# Single mutations in a nanobody designed against the chaperone NapD

The starting design was a 121-residue nanobody (VHH) modelled against the β-strands of the chaperone NapD from Paraburkholderia.

Target sequence: MSVETRSATCEKVTSNEFHVAGVVIYAQSDRCESISQSLGMLPGAQVHVATPDGRMVVTLEGAHSLAIEEQLSAINALPGVHASALVYQHHENIESPE

Starting design: QLQLVESGGGLVQAGGSMRLSCAASGTGFIFPMGWHRQAPGKQRELVARIVNRSTRYDDSVKGRFTISRDNTKNTVYLQMNSLKVEDTAVYYCAAKALLLLPDGVELADYWGQGTQVTVSS

The predicted pose of the binder on its target:
């Protein structure tokens, strides 16, 4: 007899929405390139600015607010990230034409 | 500081087309850019906005107006087709931008001076 372990999936949010957040990352200045590379692997994340003093401006996109929260958690766990600040947030419905 | 420079307004016949441009210059990272308008005797209202890949239009202009952005020039455009007399207004460019200051960050709203669009019948 074999027992399969099922992955828990959180799928309560099924909306036709677009979410975007603007985030400032405060990082070790010599880690910005590696952080940028890691963000490139994170769906919906895009780095726009990185300053010599270790500040980075990033946009996060997702289909719901939970996606943005998961991306923020991943960012805060990256090596060299001291802090992050959510500075801009917007969402809207993507509705069919009537 | 960020400055918004508008161009392209003027007089046009109903049914005609016009393209507005708004170039942003200065320091700061811009999240949304867009257009608002204020008709005589009315409040200023959103016409179109773009943030990243997302666009939004006022219902009265859907299908006739198109907003687009050239990220390499930090410029937003409003292509206005099938113009109506009701589209007569002062059109304002707007942006929300993040300034990276030596001792912090600041998110602020910026507005252009406005450009008159007059649609005659």
């Amino acid at each position: 007899m074999s027992v399969e372990t099922r992955s828990a999936t959180c799928e309560k949010v099924t909306s036709n929405e677009f979410h975007v957040a603007g985030v400032v990352i405060y990082a070790q200045s010599d880690r910005c390139e590696s952080i940028s590379q890691s963000l490139g692997m994170l769906p919906g994340a895009q780095v726009h600015v990185a300053t010599p003093d270790g500040r980075m401006v990033v946009t996060l996109e997702g289909a719901h607010s939970l996606a943005i929260e998961e991306q923020l958690s991943a960012i805060n766990a990256l090596p060299g990230v001291h802090a992050s600040a959510l500075v801009y947030q917007h969402h809207e419905n993507i509705e069919s034409p009537e | 500081q960020l400055q918004l420079v508008e161009s392209g307004g003027g007089l046009v016949q109903a049914g005609g087309s016009m393209r507005l441009s708004c170039a942003a210059s200065g320091t700061g990272f811009i999240f949304p850019m867009g257009w608002h308008r204020q008709a005589p005797g009315k409040q200023r209202e959103l016409v179109a906005r773009i943030v990243n890949r997302s666009t939004r239009y006022d219902d009265s202009v859907k299908g006739r107006f198109t907003i687009s952005r050239d990220n390499t020039k930090n410029t937003v455009y409003l292509q206005m087709n099938s113009l109506k007399v009701e589209d007569t207004a002062v059109y304002y460019c707007a942006a929300k931008a993040l300034l990276l200051l030596p001792d912090g960050v600041e998110l602020a709203d910026y507005w252009g001076q406005g450009t008159q669009v007059t649609v005659s019948s």

Residues are numbered sequentially along each chain, not by an antibody scheme. In CDR1, F29 and F31 lay over target G22, H48, V57, T59, V87 and Y88. CDR2 met target F18, V20 and the acidic E61 and E92. CDR3 placed aliphatic side chains on target V24, V57 and V87, and its backbone hydrogen-bonded to target R55.

Each design carried one mutation relative to the parent, the best design at that point. All structures and binding changes were computed, and none was checked by experiment.

1. N52→R replaced a CDR2 asparagine that lay against target E61 and hydrogen-bonded to it. Predicted affinity increased, and this design became the parent. The arginine formed a salt bridge with target E61, hydrogen-bonded to Q46 and packed against F18, V20 and T59. Its long stem and charged tip probably suited a site where nonpolar surface adjoins a carboxylate.

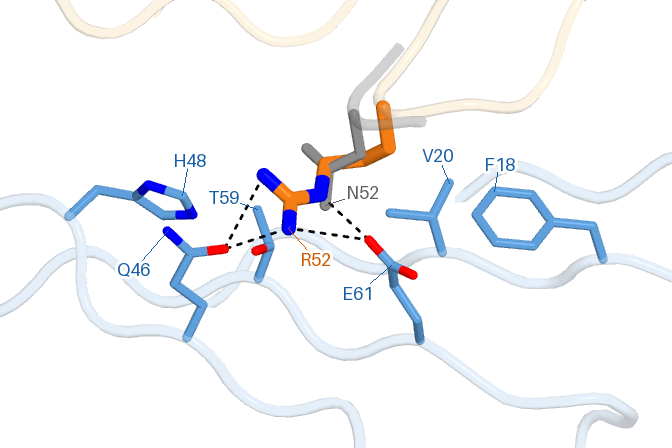
N52→R, with the old side chain in gray, the new one in orange, and target F18, V20, Q46, T59 and E61 in blue. Throughout, dashed lines are the polar contacts of just the one model drawn; a bond that most other predictions lack is treated as absent in the text.

2. In CDR3, L100→W changed a leucine that rested on target V57. The result was a predicted loss, and the parent was retained. Tryptophan kept that contact and reached target T51 and R55, while binder R49 lost its salt bridge to target E92. The bulky ring may have shifted the fit elsewhere, although the contacts gave no clear cause.

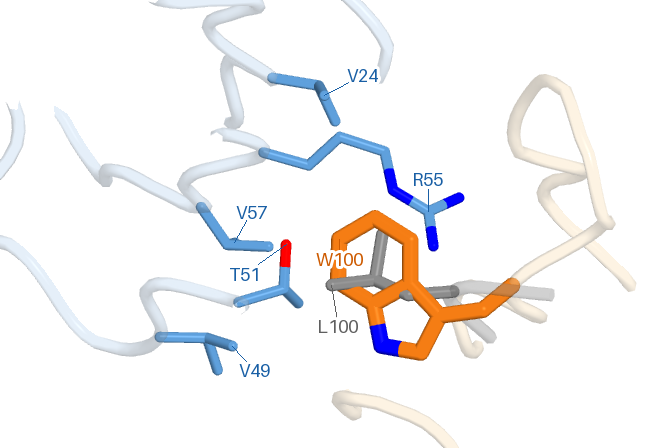
L100→W beside target T51, R55 and V57.

3. V105→M lengthened a CDR3 residue that, in the parent, only grazed target Y26 and R55. The mutation was predicted to be tolerated, with no clear benefit, and was not kept. Methionine packed against target V24, Y26 and V87, but the cost of ordering a flexible chain may have offset the added contact.

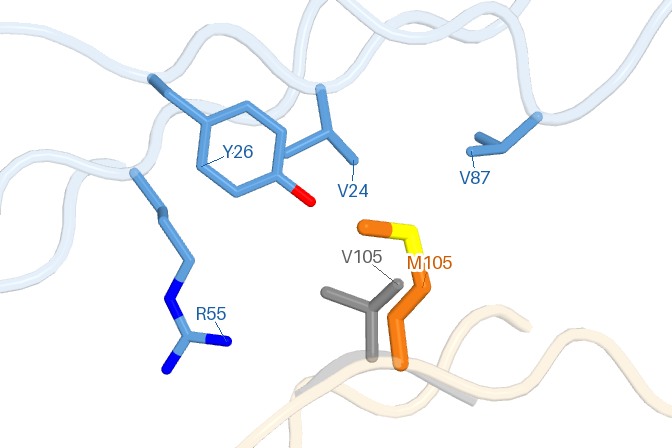
V105→M with target V24, Y26, R55 and V87.

4. L98→V shortened a CDR3 leucine that spanned target V57 and V87. Predicted affinity decreased, so leucine stayed. Valine touched only target V87; binder L100 picked up target V24 and R55, while binder V51 left target Y88. Losing the reach to target V57 may have been the penalty in this parent.

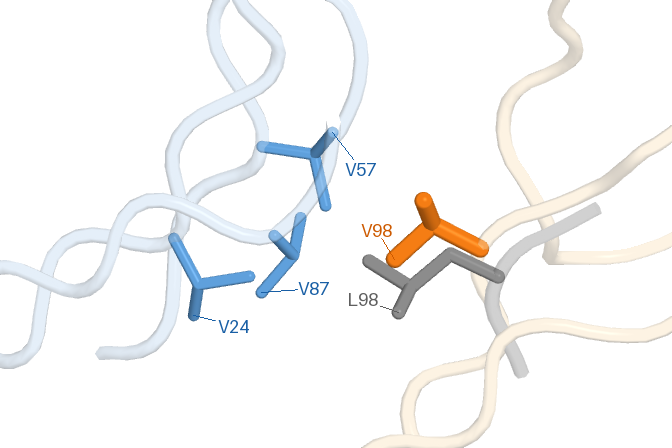
L98→V near target V24, V57 and V87.

5. S54→R replaced a CDR2 serine that touched target F18 and hydrogen-bonded to target E92. This gave a predicted gain and was carried forward. Arginine gave up the hydrogen bond and lay against target F18 and the loop residue I94. A side chain larger than serine may have covered the surface around target F18 better.

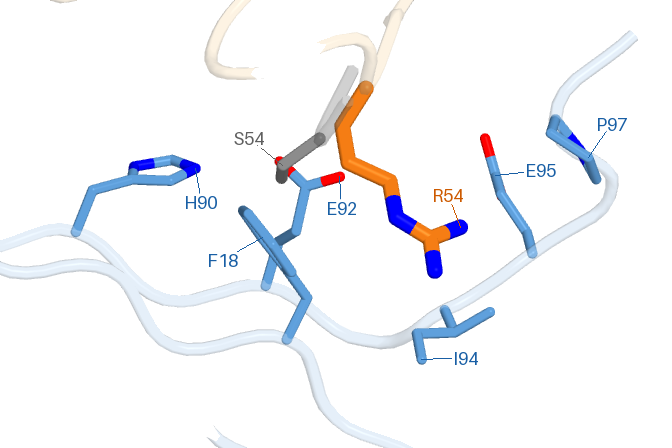
S54→R with target F18, E92 and I94.

6. F29→H altered the CDR1 phenylalanine seated on target H48, V57 and T59. It was predicted to be severely damaging and was discarded. Histidine still touched target H48 and V57, and hydrogen-bonded to H48, but no longer packed against T59. The new bond probably could not repay the burial of a smaller, more polar ring.

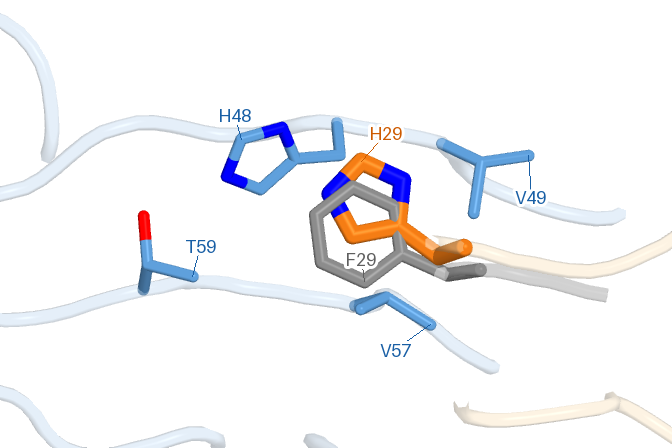
F29→H beside target H48, V49, V57 and T59.

7. P102→L exchanged a CDR3 proline that made only glancing contact with target R55. A large predicted loss followed, and proline was retained. Leucine touched that residue just as lightly, so direct contacts did not explain the result. Proline restricts the backbone and may have held CDR3 in a shape suited to the target.

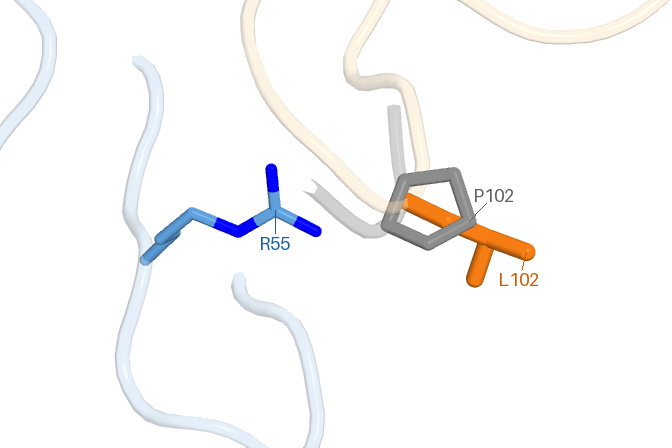
P102→L and target R55.

8. R54→V put a short, branched residue in place of the CDR2 arginine lying on target F18 and I94. Predicted affinity was essentially unchanged, and the parent kept arginine. Valine packed against target F18 and E92. This suggested that neither the positive charge nor the contact with target I94 was essential here.

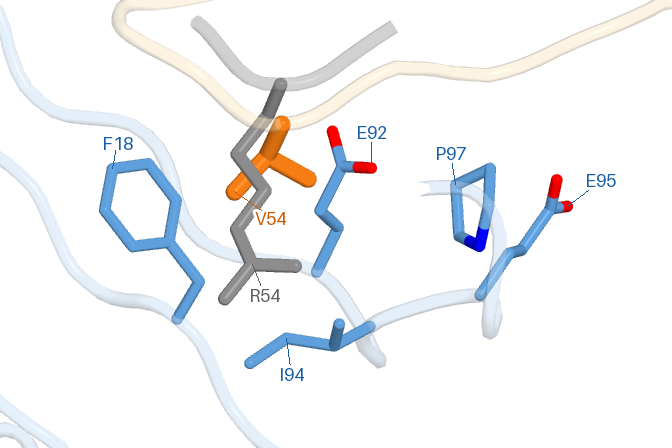
R54→V with target F18, E92 and I94.

9. F29→Y added a hydroxyl to the CDR1 ring that contacted target H48, V57 and T59. Predicted affinity decreased sharply, and the mutation was dropped. Tyrosine touched the same residues, so its contacts offered no explanation, although binder R52 lost its packing on target V20. As with histidine, a polar group may have been costly in a site suited to a nonpolar ring.

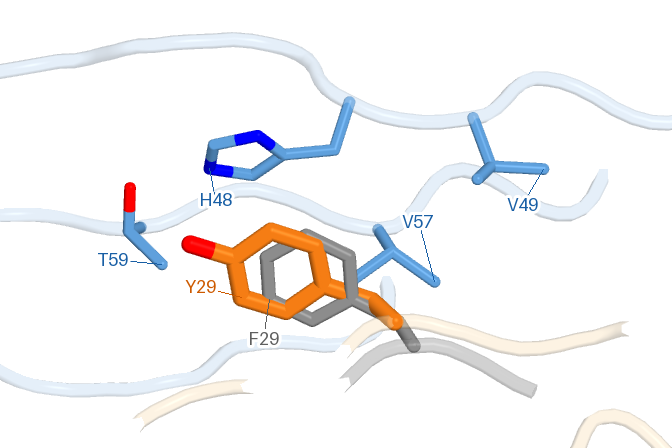
F29→Y beside target H48, V49, V57 and T59.

10. P32→E replaced a CDR1 proline that rested against target Y88. The mutation was predicted to be advantageous and joined R52 and R54 in the parent. Glutamate hydrogen-bonded to target Y88, and neighbouring binder F31 gained contact with target V87. A carboxylate is a good partner for a tyrosine hydroxyl, and freeing the backbone may also have helped the adjacent ring settle.

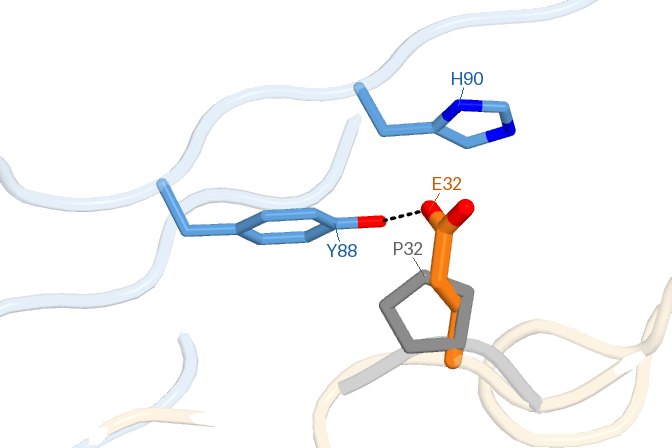
P32→E with target Y88 and H90.

11. L98→V was made again, now in the parent carrying R54 and E32, where the leucine still spanned target V57 and V87. Here it was predicted to be tolerated, but was not adopted. Valine retained target V57 rather than V87, and binder F31 also reached target V57, amid other contact gains and losses. Continued coverage of that residue may explain the difference from design 4.

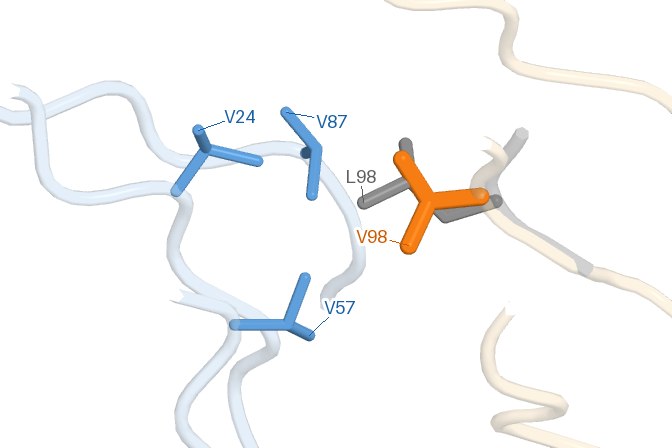
L98→V alongside target V24, V57 and V87.

12. R54→K substituted another basic residue for the CDR2 arginine on target F18 and I94. There was no appreciable predicted gain or loss, and arginine stayed. Lysine held only target F18, while binder R56 formed a salt bridge with target E92. The similar outcomes for arginine, valine and lysine were consistent with a loose preference for more hydrocarbon than serine offers.

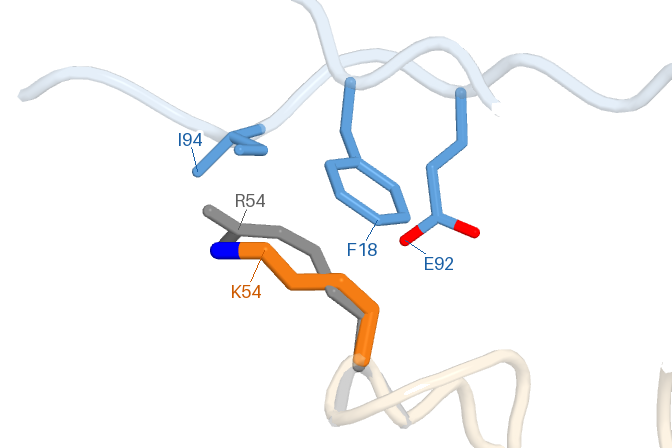
R54→K near target F18, E92 and I94.

13. F31→T removed the CDR1 ring that covered target G22, T59, V87 and Y88. This was predicted to be damaging, and the parent stood. Threonine reached only target Y88. Because target G22 has no side chain, it probably leaves a hollow that phenylalanine could fill and threonine could not.

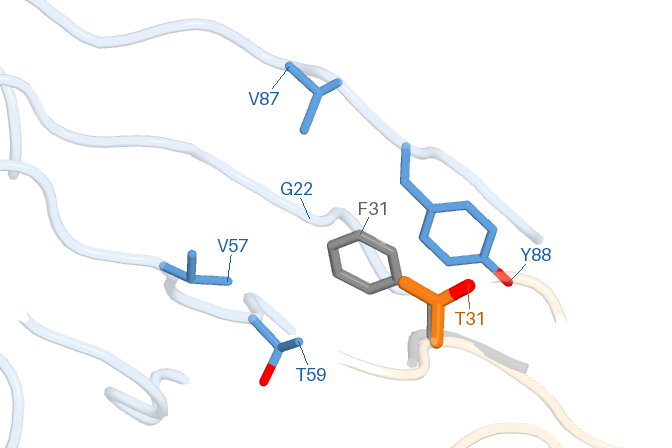
F31→T with target G22, T59, V87 and Y88.

14. G104→Y placed a large side chain on a CDR3 glycine whose backbone hydrogen-bonded to target R55. Predicted affinity stayed about level, and glycine was kept. Tyrosine lost the bond and merely brushed target R55, suggesting that this bond contributed little and that the ring found no useful surface.

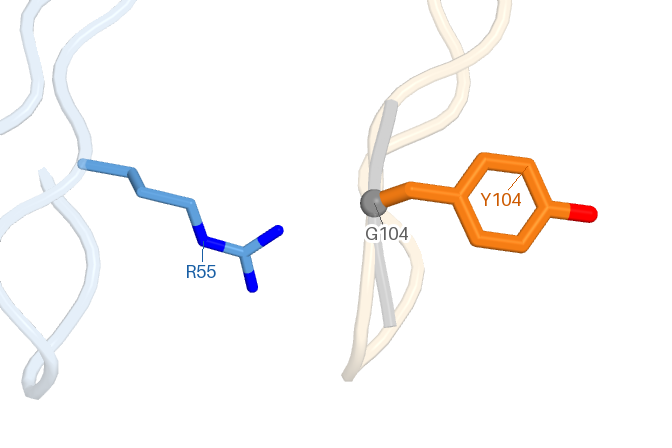
G104→Y and target R55.

15. In CDR2, R53→Y replaced an arginine that formed a salt bridge with target E61. The change was predicted to be neutral and was not carried forward. Tyrosine hydrogen-bonded to target E61 and lay against target F18, while binder R54 gained a salt bridge with target E92. Together these may have compensated for the lost ion pair.

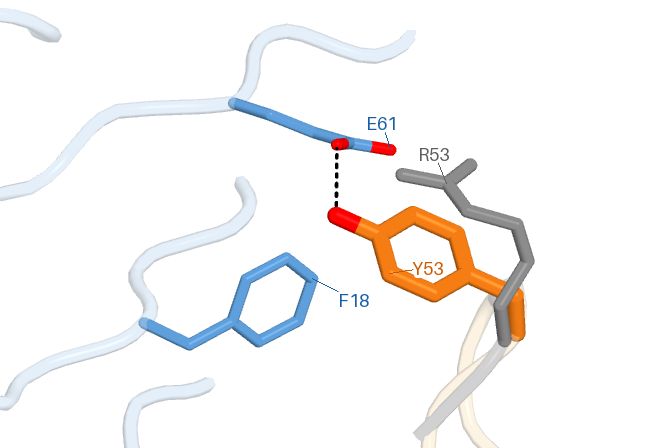
R53→Y beside target F18 and E61.

16. R49→L changed a CDR2 arginine that, in this parent, only skimmed target H90 and E92. Leucine was predicted to be tolerated without benefit, leaving the parent in place. It made marginal contact with target H90; binder R54 paired with target E92, and binder L107 left target Y88. The arginine apparently contributed little in this background.

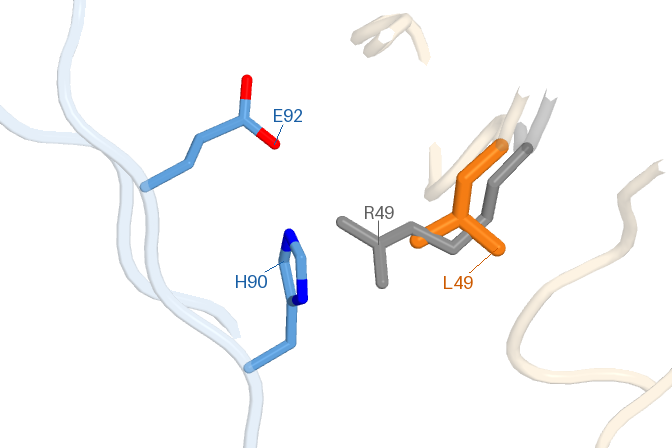
R49→L with target H90 and E92.

The best design overall was design 10, which combined P32→E, N52→R and S54→R. It showed a large predicted gain over the starting design, and its interface was modelled with confidence.

Final design: QLQLVESGGGLVQAGGSMRLSCAASGTGFIFEMGWHRQAPGKQRELVARIVRRRTRYDDSVKGRFTISRDNTKNTVYLQMNSLKVEDTAVYYCAAKALLLLPDGVELADYWGQGTQVTVSS

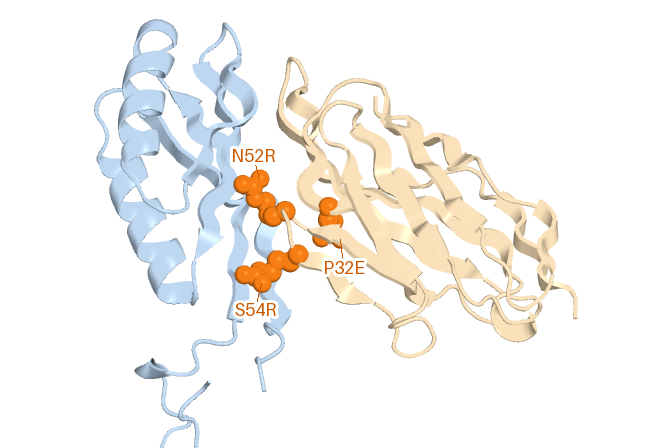
The final complex, with NapD in pale blue, the nanobody in pale orange and the side chains changed by P32→E, N52→R and S54→R as orange spheres.

Overall, the predictions favored nonpolar cover of the NapD strands, bordered by matched polar contacts. In CDR1, this meant phenylalanine at 29 over target H48, V57 and T59, phenylalanine at 31 over target G22 and V87, and glutamate at 32 to hydrogen-bond with target Y88. In CDR2, they favored arginine at 52, reaching both target E61 and the nearby nonpolar surface, and a residue larger than serine at 54, where arginine, lysine and valine fared alike. In CDR3, they favored leucines at 98 and 100 on target V57, with proline at 102. Binder positions 49, 53, 104 and 105 each accepted the one substitution tried, without predicted gain. The changes most strongly disfavored were a more polar ring at binder position 29 and leucine in place of proline at 102, followed by a small residue at 31, tryptophan at 100 and, depending on the parent, valine at 98.